Side-chain chemistry at a nanobody interface with a bacterial CGGC domain

A surface that mixes charged and nonpolar groups poses a chemical problem: a binder must cover the nonpolar parts without stripping water from polar groups that it cannot partner. The site considered here, on a bacterial CGGC domain-containing protein, is such a surface, formed mostly by loops. All structures and binding effects described below are inferred by computation, not observed in experiments.

The target sequence is: MAKIGLMRCEKNEVRCPLTGCLNSLKNVEQGFDRYEDAELVGVFTCRCPGEDAVDLAKILKSKGAEVIHWCTCAFARREDGKWVLGGGFCDHLDAILERVSREVQIPCVKGTAHLPQGYRPEVFE

The starting nanobody sequence is: QLQLVESGGGLVQAGGSMRLSCAASRNITKLVIGWHRQAPGKQRELVAKIGSEKSYYADSVKGRFTISRDNTKNTVYLQMNSLKVEDTAVYYCAAFNWKSFDEYWGQGTQVTVSS

Backbone model:
Amino acid sequence: MAKIGLMRCEKNEVRCPLTGCLNSLKNVEQGFDRYEDAELVGVFTCRCPGEDAVDLAKILKSKGAEVIHWCTCAFARREDGKWVLGGGFCDHLDAILERVSREVQIPCVKGTAHLPQGYRPEVFE
Amino acid sequence: QLQLVESGGGLVQAGGSMRLSCAASRNITKLVIGWHRQAPGKQRELVAKIGSEKSYYADSVKGRFTISRDNTKNTVYLQMNSLKVEDTAVYYCAAFNWKSFDEYWGQGTQVTVSS
């Protein structure tokens, strides 16, 4: 049972209820396809430019998260009915993930639902 | 370090059956093993996976496909029944170590379902 923390982007907060991310987690699909089973620990919103991301990840870890997944829409976009890398909501995502994984000592996985073709989720440890 | 070799693919008529095999070069008992498929122009998708206690099936294959493992042969199988044209794809075997985040992929085997 993988215990998952989920980090979503504030720029999509108003219109996105995370249905794709949560369904993919529940069904262990897409960015979660490496797990036999998975349980959601909690969800936080990363506020630009991500100054609080380390503190939020520490809270998730304290609540039992073993890995934090970052929503696909932060680094990918829908184009002509397909998801493609680039043009996501967060210009600083990799730097944030590098800092969080280093400072919190928790793996950070780049991806949830709607993975772009050929993309396997990048892991920051 | 871990090699995965798929076999058993080929051409089959709709409604038919086919069994895919994934032979591993090392013990896989503690790994999550899955079958993924990629149709032309489509994204690779998880079809089925098997861990130590649970199996998972995508909705599109539930009731038609069965994943199983033989630990004495380090082999995982995908039994595919009631095949549909939509099942046409390259099928990849994958092994995951969740704790170390290692991923291992086979080269794939083509499954073609003709009407």

Residues are numbered sequentially along each chain, not by an antibody scheme. Initially, the binder's CDR2 lies along the target stretch from Val28 to Asp37, while CDR3 reaches target Arg34, Tyr35 and nearby nonpolar residues. Each candidate adds mutations to the best binder so far, called the reference, and is compared with it.

The first candidate has glutamate in place of Lys49 and valine in place of Ser52. Lys49 hydrogen-bonds to the target backbone at Val28, Asp33 and Tyr35, and Ser52 bonds to target Glu36 through both backbone and side chain. This form is predicted to grip the target far less tightly, and it adopts no reliable pose. Glutamate cannot donate hydrogen bonds to backbone carbonyls as lysine does, which plausibly contributes, although valine also removes a hydroxyl.

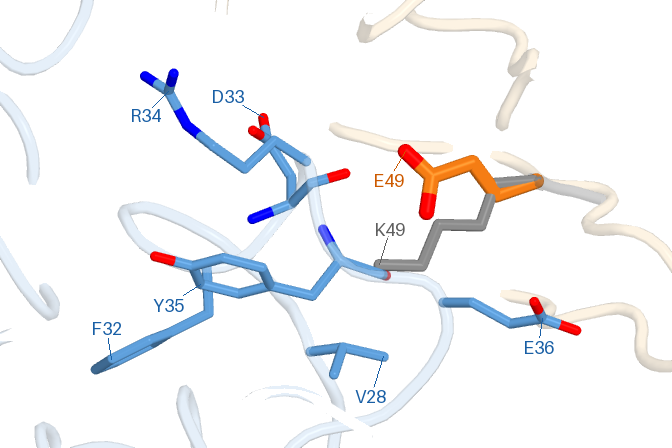
Glutamate (orange) in place of Lys49 (gray), overlaid on the reference pose, with target residues including Val28, Asp33 and Tyr35 in blue. Dashes in these pictures mark polar contacts in a single prediction; a bond that most other predictions lack is treated as absent in the text.

Binding is next evaluated for asparagine in place of both Gly51, which only grazes target Glu36, and Ser52, which bonds to it. The pair is predicted to hurt binding severely. No dependable placement emerges, perhaps because two larger side chains crowd this part of CDR2.

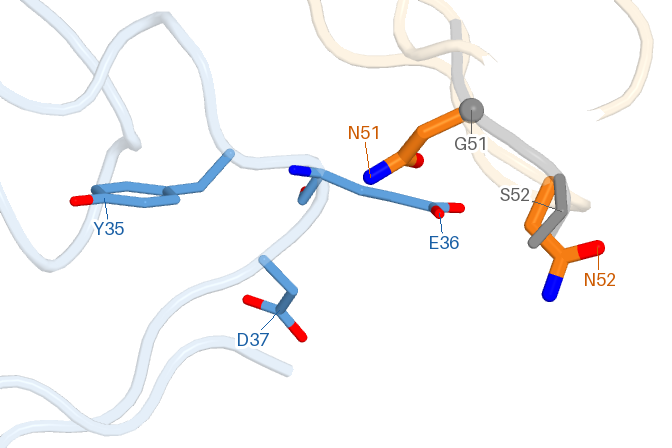
Asparagines in place of Gly51 and Ser52, overlaid on the reference pose beside target Tyr35, Glu36 and Asp37.

Another candidate has aspartate in place of Glu53, whose backbone bonds to target Glu36, and leucine in place of Phe101, which rests against target Arg34, Val67, Pro107, Val109 and Val123. Relative to the reference, predicted binding deteriorates. Asp53 keeps the backbone bond. Leu101 gains a backbone bond to target Arg34 but packs only against Pro107 and Val123, so reduced nonpolar coverage is the likelier cause.

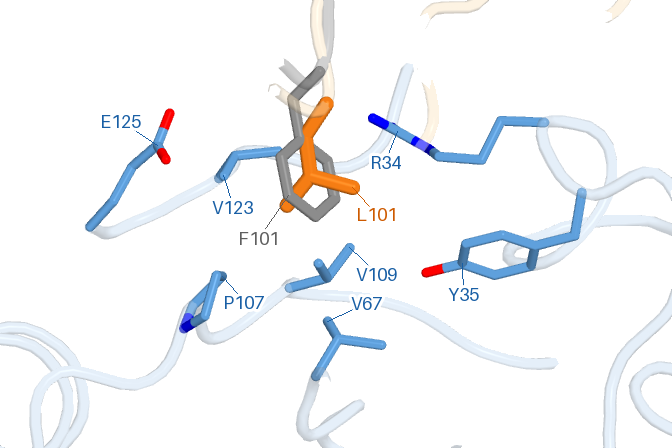
Leucine in place of Phe101, with target Arg34, Val67, Pro107, Val109 and Val123.

Lysine in place of Ser52, the partner of target Glu36, is combined with proline in place of Phe96, which lies against target Arg34. This form is expected to hold the target less tightly. Pro96 still meets Arg34, but the binder shifts, Lys52 makes no bonds to Glu36, and binder Val32 leaves target Tyr35 and Glu36. A new salt bridge from binder Lys30 to target Asp37 apparently fails to compensate.

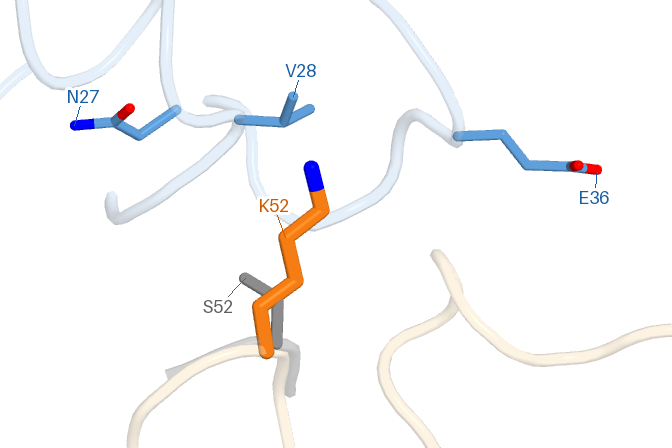
Lysine in place of Ser52 near target Asn27, Val28 and Glu36, with the earlier binder overlaid on the new pose.

The next evaluation concerns leucine in place of Lys54, which forms a salt bridge with target Asp37, and methionine in place of Phe101, on the target patch around Pro107. Together they are predicted to help binding, and this candidate becomes the reference. Leu54 keeps the backbone bond to target Glu36 and the packing against Glu36 and Asp37, suggesting that the salt bridge is dispensable. Met101 touches target Arg34, Val67, Pro107, Val123 and Glu125, while binder Trp98 gains contact with Val67. Flexible methionine may fit the patch well, but neither mutation is tested alone.

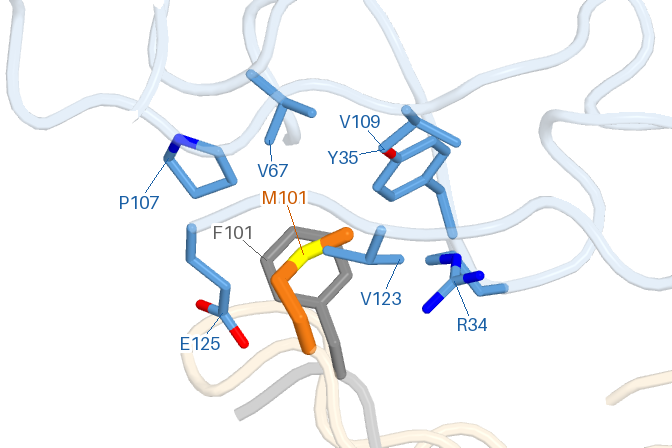
Methionine in place of Phe101, with target Arg34, Val67, Pro107, Val123 and Glu125.

Histidine in place of Ser52 and tyrosine in place of Phe96 alter the residues facing target Glu36 and Arg34, respectively. Against the new reference, computed binding declines. Tyr96 retains the Arg34 contact, whereas His52 bonds to Glu36 only through its backbone. Either the lost serine hydroxyl or the added tyrosine hydroxyl could be responsible.

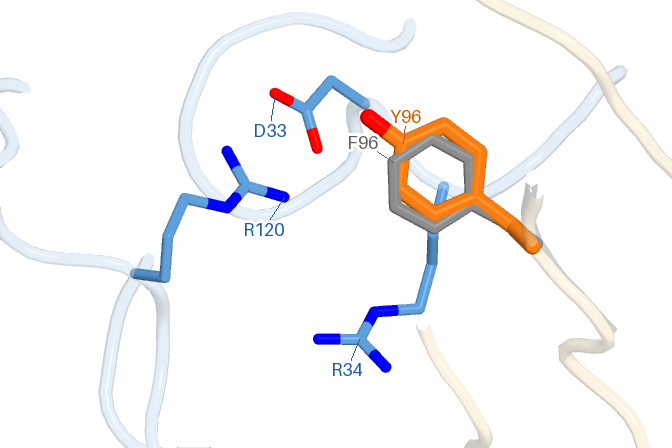
Tyrosine in place of Phe96, with target Asp33, Arg34 and Arg120.

A further candidate carries arginine in place of Tyr56, which touches and hydrogen-bonds to target Glu29, and lysine in place of Met101, on the nonpolar patch. Its modelled grip is far weaker. The pose moves, both new side chains make only glancing contact, and binder Ser52 loses its side-chain bond to target Glu36. The cost of burying a lysine charge among nonpolar groups is a plausible contributor.

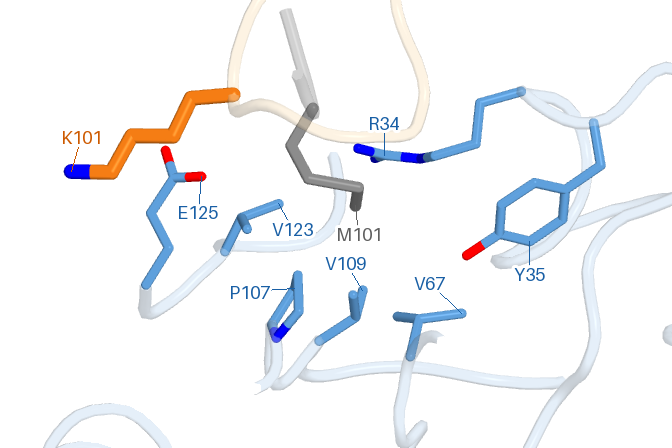
Lysine in place of Met101, with target Val67, Pro107, Val123 and Glu125.

Binding is then assessed for asparagine in place of Ser52, at target Glu36, and glycine in place of Phe96, at target Arg34. These mutations are predicted to hurt binding greatly, and the binder cannot be placed with confidence. Glycine removes an aromatic ring and may loosen CDR3, although there are no contacts by which to check this.

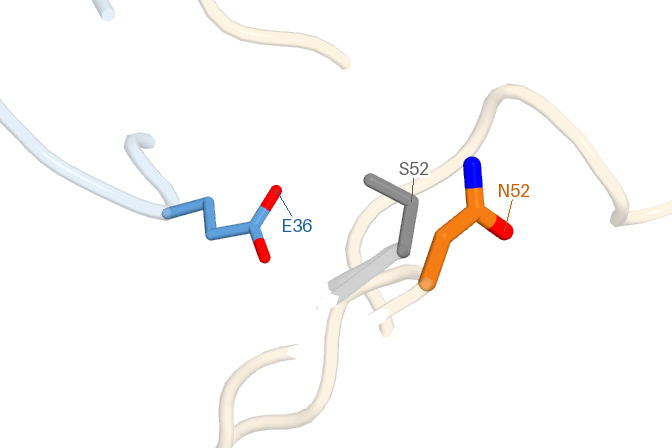
Asparagine in place of Ser52, overlaid on the reference pose beside target Glu36.

Phenylalanine in place of Trp98 comes with threonine in place of Ser100. Trp98 touches target Ala2, Arg34, Tyr35, Glu66 and Val67, while Ser100 merely brushes target Glu125. Relative to the reference, predicted binding improves, and both mutations are carried forward. Phe98 keeps all those partners except Arg34, and Thr100 remains peripheral. Binder Phe96 gains target Tyr35, though Met101 now touches only target Pro107 and Val123. The smaller ring may let CDR3 settle more comfortably, but the contacts do not clearly explain the gain.

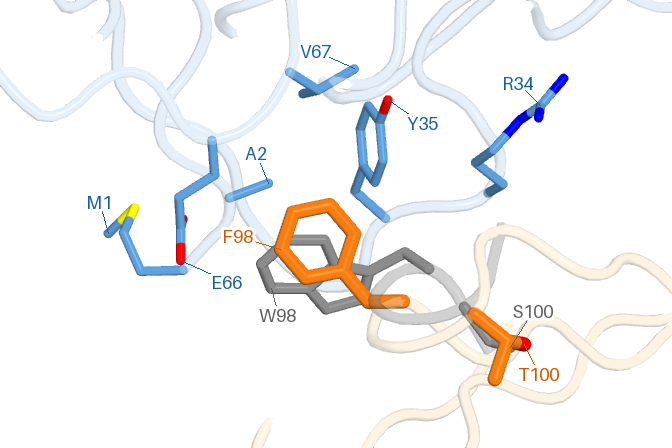
Phenylalanine in place of Trp98 and threonine in place of Ser100, with target Ala2, Tyr35, Glu66 and Val67.

The following candidate has arginine in place of Gly51, at the edge of target Glu36, and aspartate in place of Phe96, which now lies against target Arg34 and Tyr35. This form is predicted to grip far less tightly and has no trustworthy pose. Arginine may find no room, and aspartate offers little of the ring's packing surface.

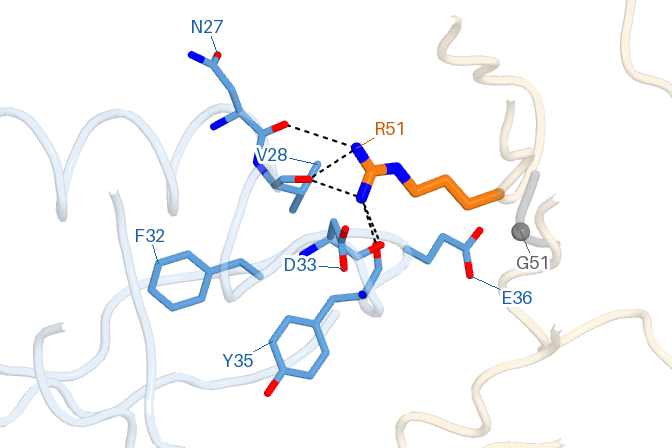
Arginine in place of Gly51, with target Asn27, Val28, Tyr35 and Glu36.

Histidine in place of Leu54, which lies against target Glu36 and Asp37, is evaluated with tyrosine in place of Phe98, which contacts target Ala2, Tyr35, Glu66 and Val67. The combination hurts computed binding badly. His54 hydrogen-bonds to Asp37, but Tyr98 retains only Tyr35. Its hydroxyl may be poorly accommodated where the plain ring fits.

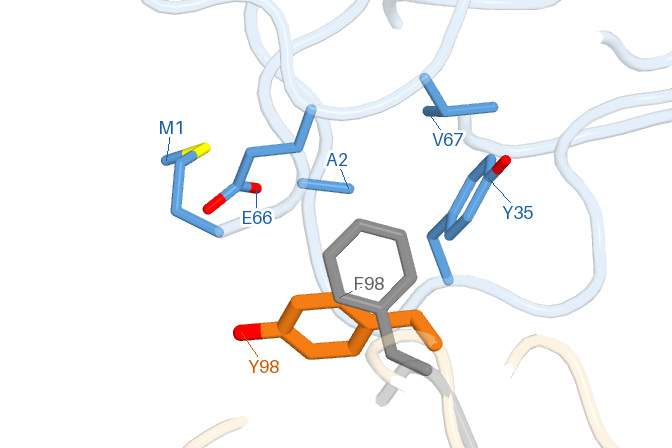
Tyrosine in place of Phe98, with target Ala2, Tyr35, Glu66 and Val67.

Arginine in place of Ser52 and serine in place of Phe98 change a partner of target Glu36 and the ring beside target Tyr35 and Val67. Predicted binding deteriorates sharply from the reference, and no convincing pose is found. Serine is probably too small to fill the ring's space, although the bulky arginine may also interfere.

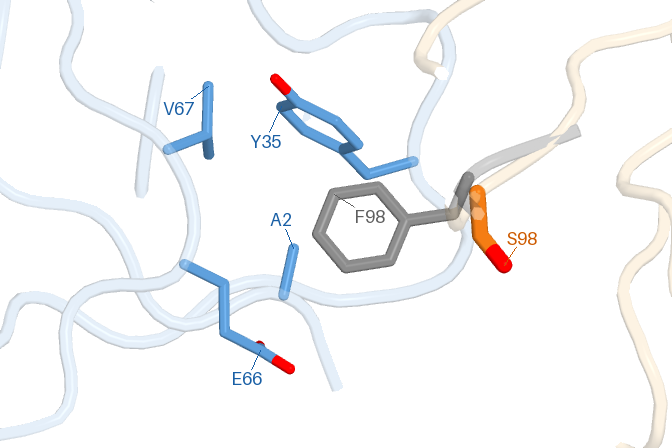
Serine in place of Phe98, overlaid on the reference pose among target Ala2, Tyr35, Glu66 and Val67.

Glutamine in place of Tyr56, the partner of target Glu29, accompanies aspartate in place of Glu103, which forms a salt bridge with target Arg120 and sits near target Asp33. This form is expected to hold far less tightly. Asp103 bridges to both target Arg34 and Arg120, but Gln56 scarcely reaches the target, and binder Lys49 and Leu54 lose their packing. The added ion pair seems unable to offset a loosened CDR2.

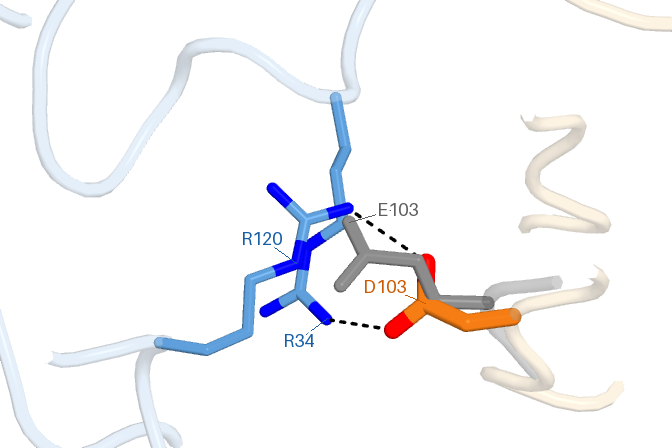
Aspartate in place of Glu103, with target Arg34 and Arg120.

Binding is also evaluated for isoleucine in place of Gly51, beside target Glu36, and tyrosine in place of Phe98, beside target Tyr35 and Val67. The predicted harm is large, and no reliable pose remains. Because the earlier Tyr98 candidate still has a pose, bulk at position 51 probably adds a difficulty of its own.

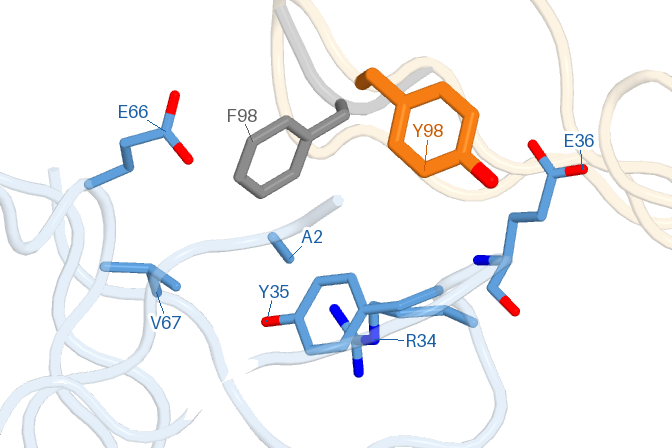
Tyrosine in place of Phe98, overlaid on the reference pose near target Ala2, Tyr35, Glu66 and Val67.

Histidine in place of Tyr56, which bonds to target Glu29, is paired with arginine in place of Asp102, which lies near the like charge of target Glu125. Relative to the reference, modelled binding improves, and this candidate replaces it. His56 touches target Val28 and hydrogen-bonds to the backbone of target Glu36, while Arg102 makes no lasting contact. The gain could reflect the new bond, relief of charge repulsion, or both.

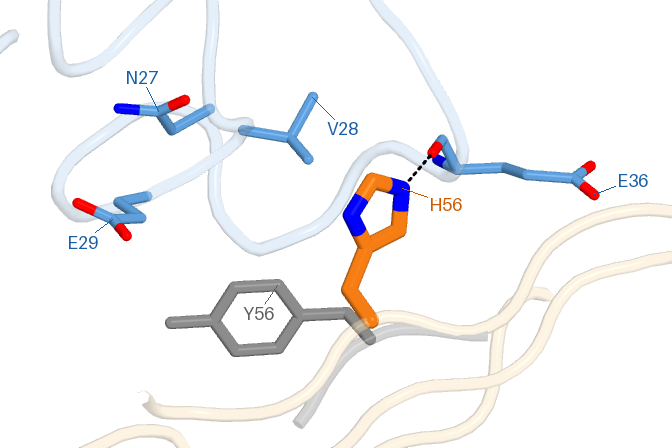
Histidine in place of Tyr56, with target Asn27, Val28, Glu29 and Glu36.

Another candidate has isoleucine in place of Thr29, which has no stable target contact, and lysine in place of Ser52, which in this reference bonds to target Glu36 only through its backbone. This form is predicted to grip about as tightly, and the reference is retained. Ile29 stays out of contact, Lys52 preserves the backbone bond, and binder Glu103 gains packing against target Arg34. Serine thus appears not to be essential in this setting.

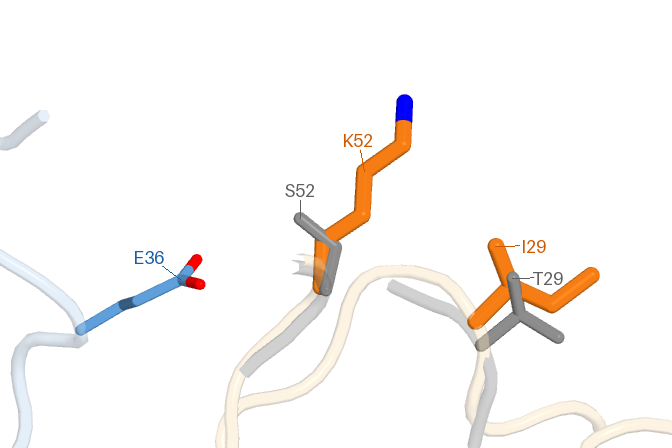
Lysine in place of Ser52 and isoleucine in place of Thr29, with target Glu36.

Glutamine in place of Phe96, which rests on target Arg34 and Tyr35, is evaluated with tryptophan in place of Met101, which rests on target Pro107 and Val123. The pair is predicted to hurt binding severely. Gln96 loses Tyr35, while Trp101 spreads across the nonpolar patch to target Arg34, Tyr35 and Glu125, and further contacts appear elsewhere. The contacts alone do not explain the result, though the missing ring at position 96 or strain from tryptophan might.

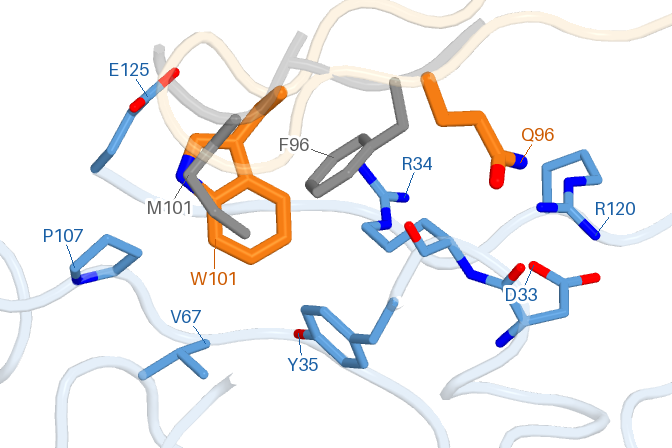
Tryptophan in place of Met101 and glutamine in place of Phe96, with target Arg34, Tyr35, Val67 and Pro107.

The best design overall therefore carries Leu54, His56, Phe98, Thr100, Met101 and Arg102. It is predicted to bind far better than the starting nanobody, and its interface is modelled with confidence.

Its sequence is: QLQLVESGGGLVQAGGSMRLSCAASRNITKLVIGWHRQAPGKQRELVAKIGSELSHYADSVKGRFTISRDNTKNTVYLQMNSLKVEDTAVYYCAAFNFKTMREYWGQGTQVTVSS

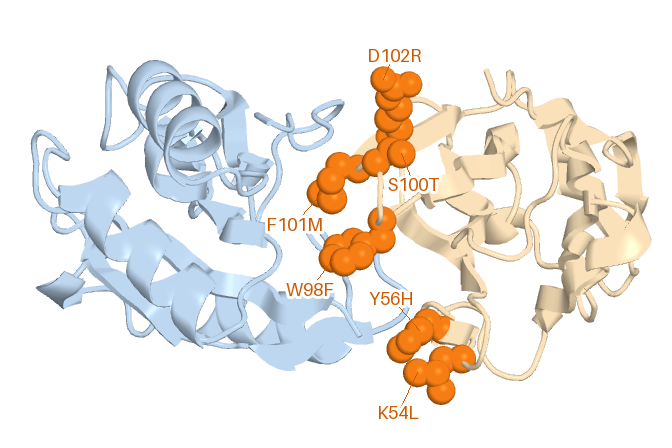
The whole final complex, with the target pale blue, the binder pale orange and the side chains that differ from the start as orange spheres.

Because the mutations come in pairs, preferences at single positions remain inferences. In CDR2, the predictions favor hydrogen bonds to the target backbone from Lys49 and His56, together with bonds from the binder backbone at positions 52 to 54 to target Glu36. Leucine serves at position 54 without a salt bridge. Glycine is the safest residue at position 51, since every candidate replacing it lacks a reliable pose. Serine is a sound choice at position 52, although lysine is tolerated where the backbone bond survives.

In CDR3, the predictions favor moderately sized nonpolar side chains: phenylalanine at position 96 against target Arg34 and Tyr35, phenylalanine at 98 against target Ala2, Tyr35, Glu66 and Val67, and methionine at 101 against target Pro107 and Val123. Binder Glu103 and Trp105 engage target Arg120, and binder Val32 and Gln43 supply further contacts whose importance is untested. The predictions argue against an acid at position 49, polar or very small replacements at 96 and 98, a charge at 101, and possibly an acid at 102 near target Glu125. Extra contacts or salt bridges do not improve predicted binding in the candidates that give up established packing to gain them at positions 96 or 54.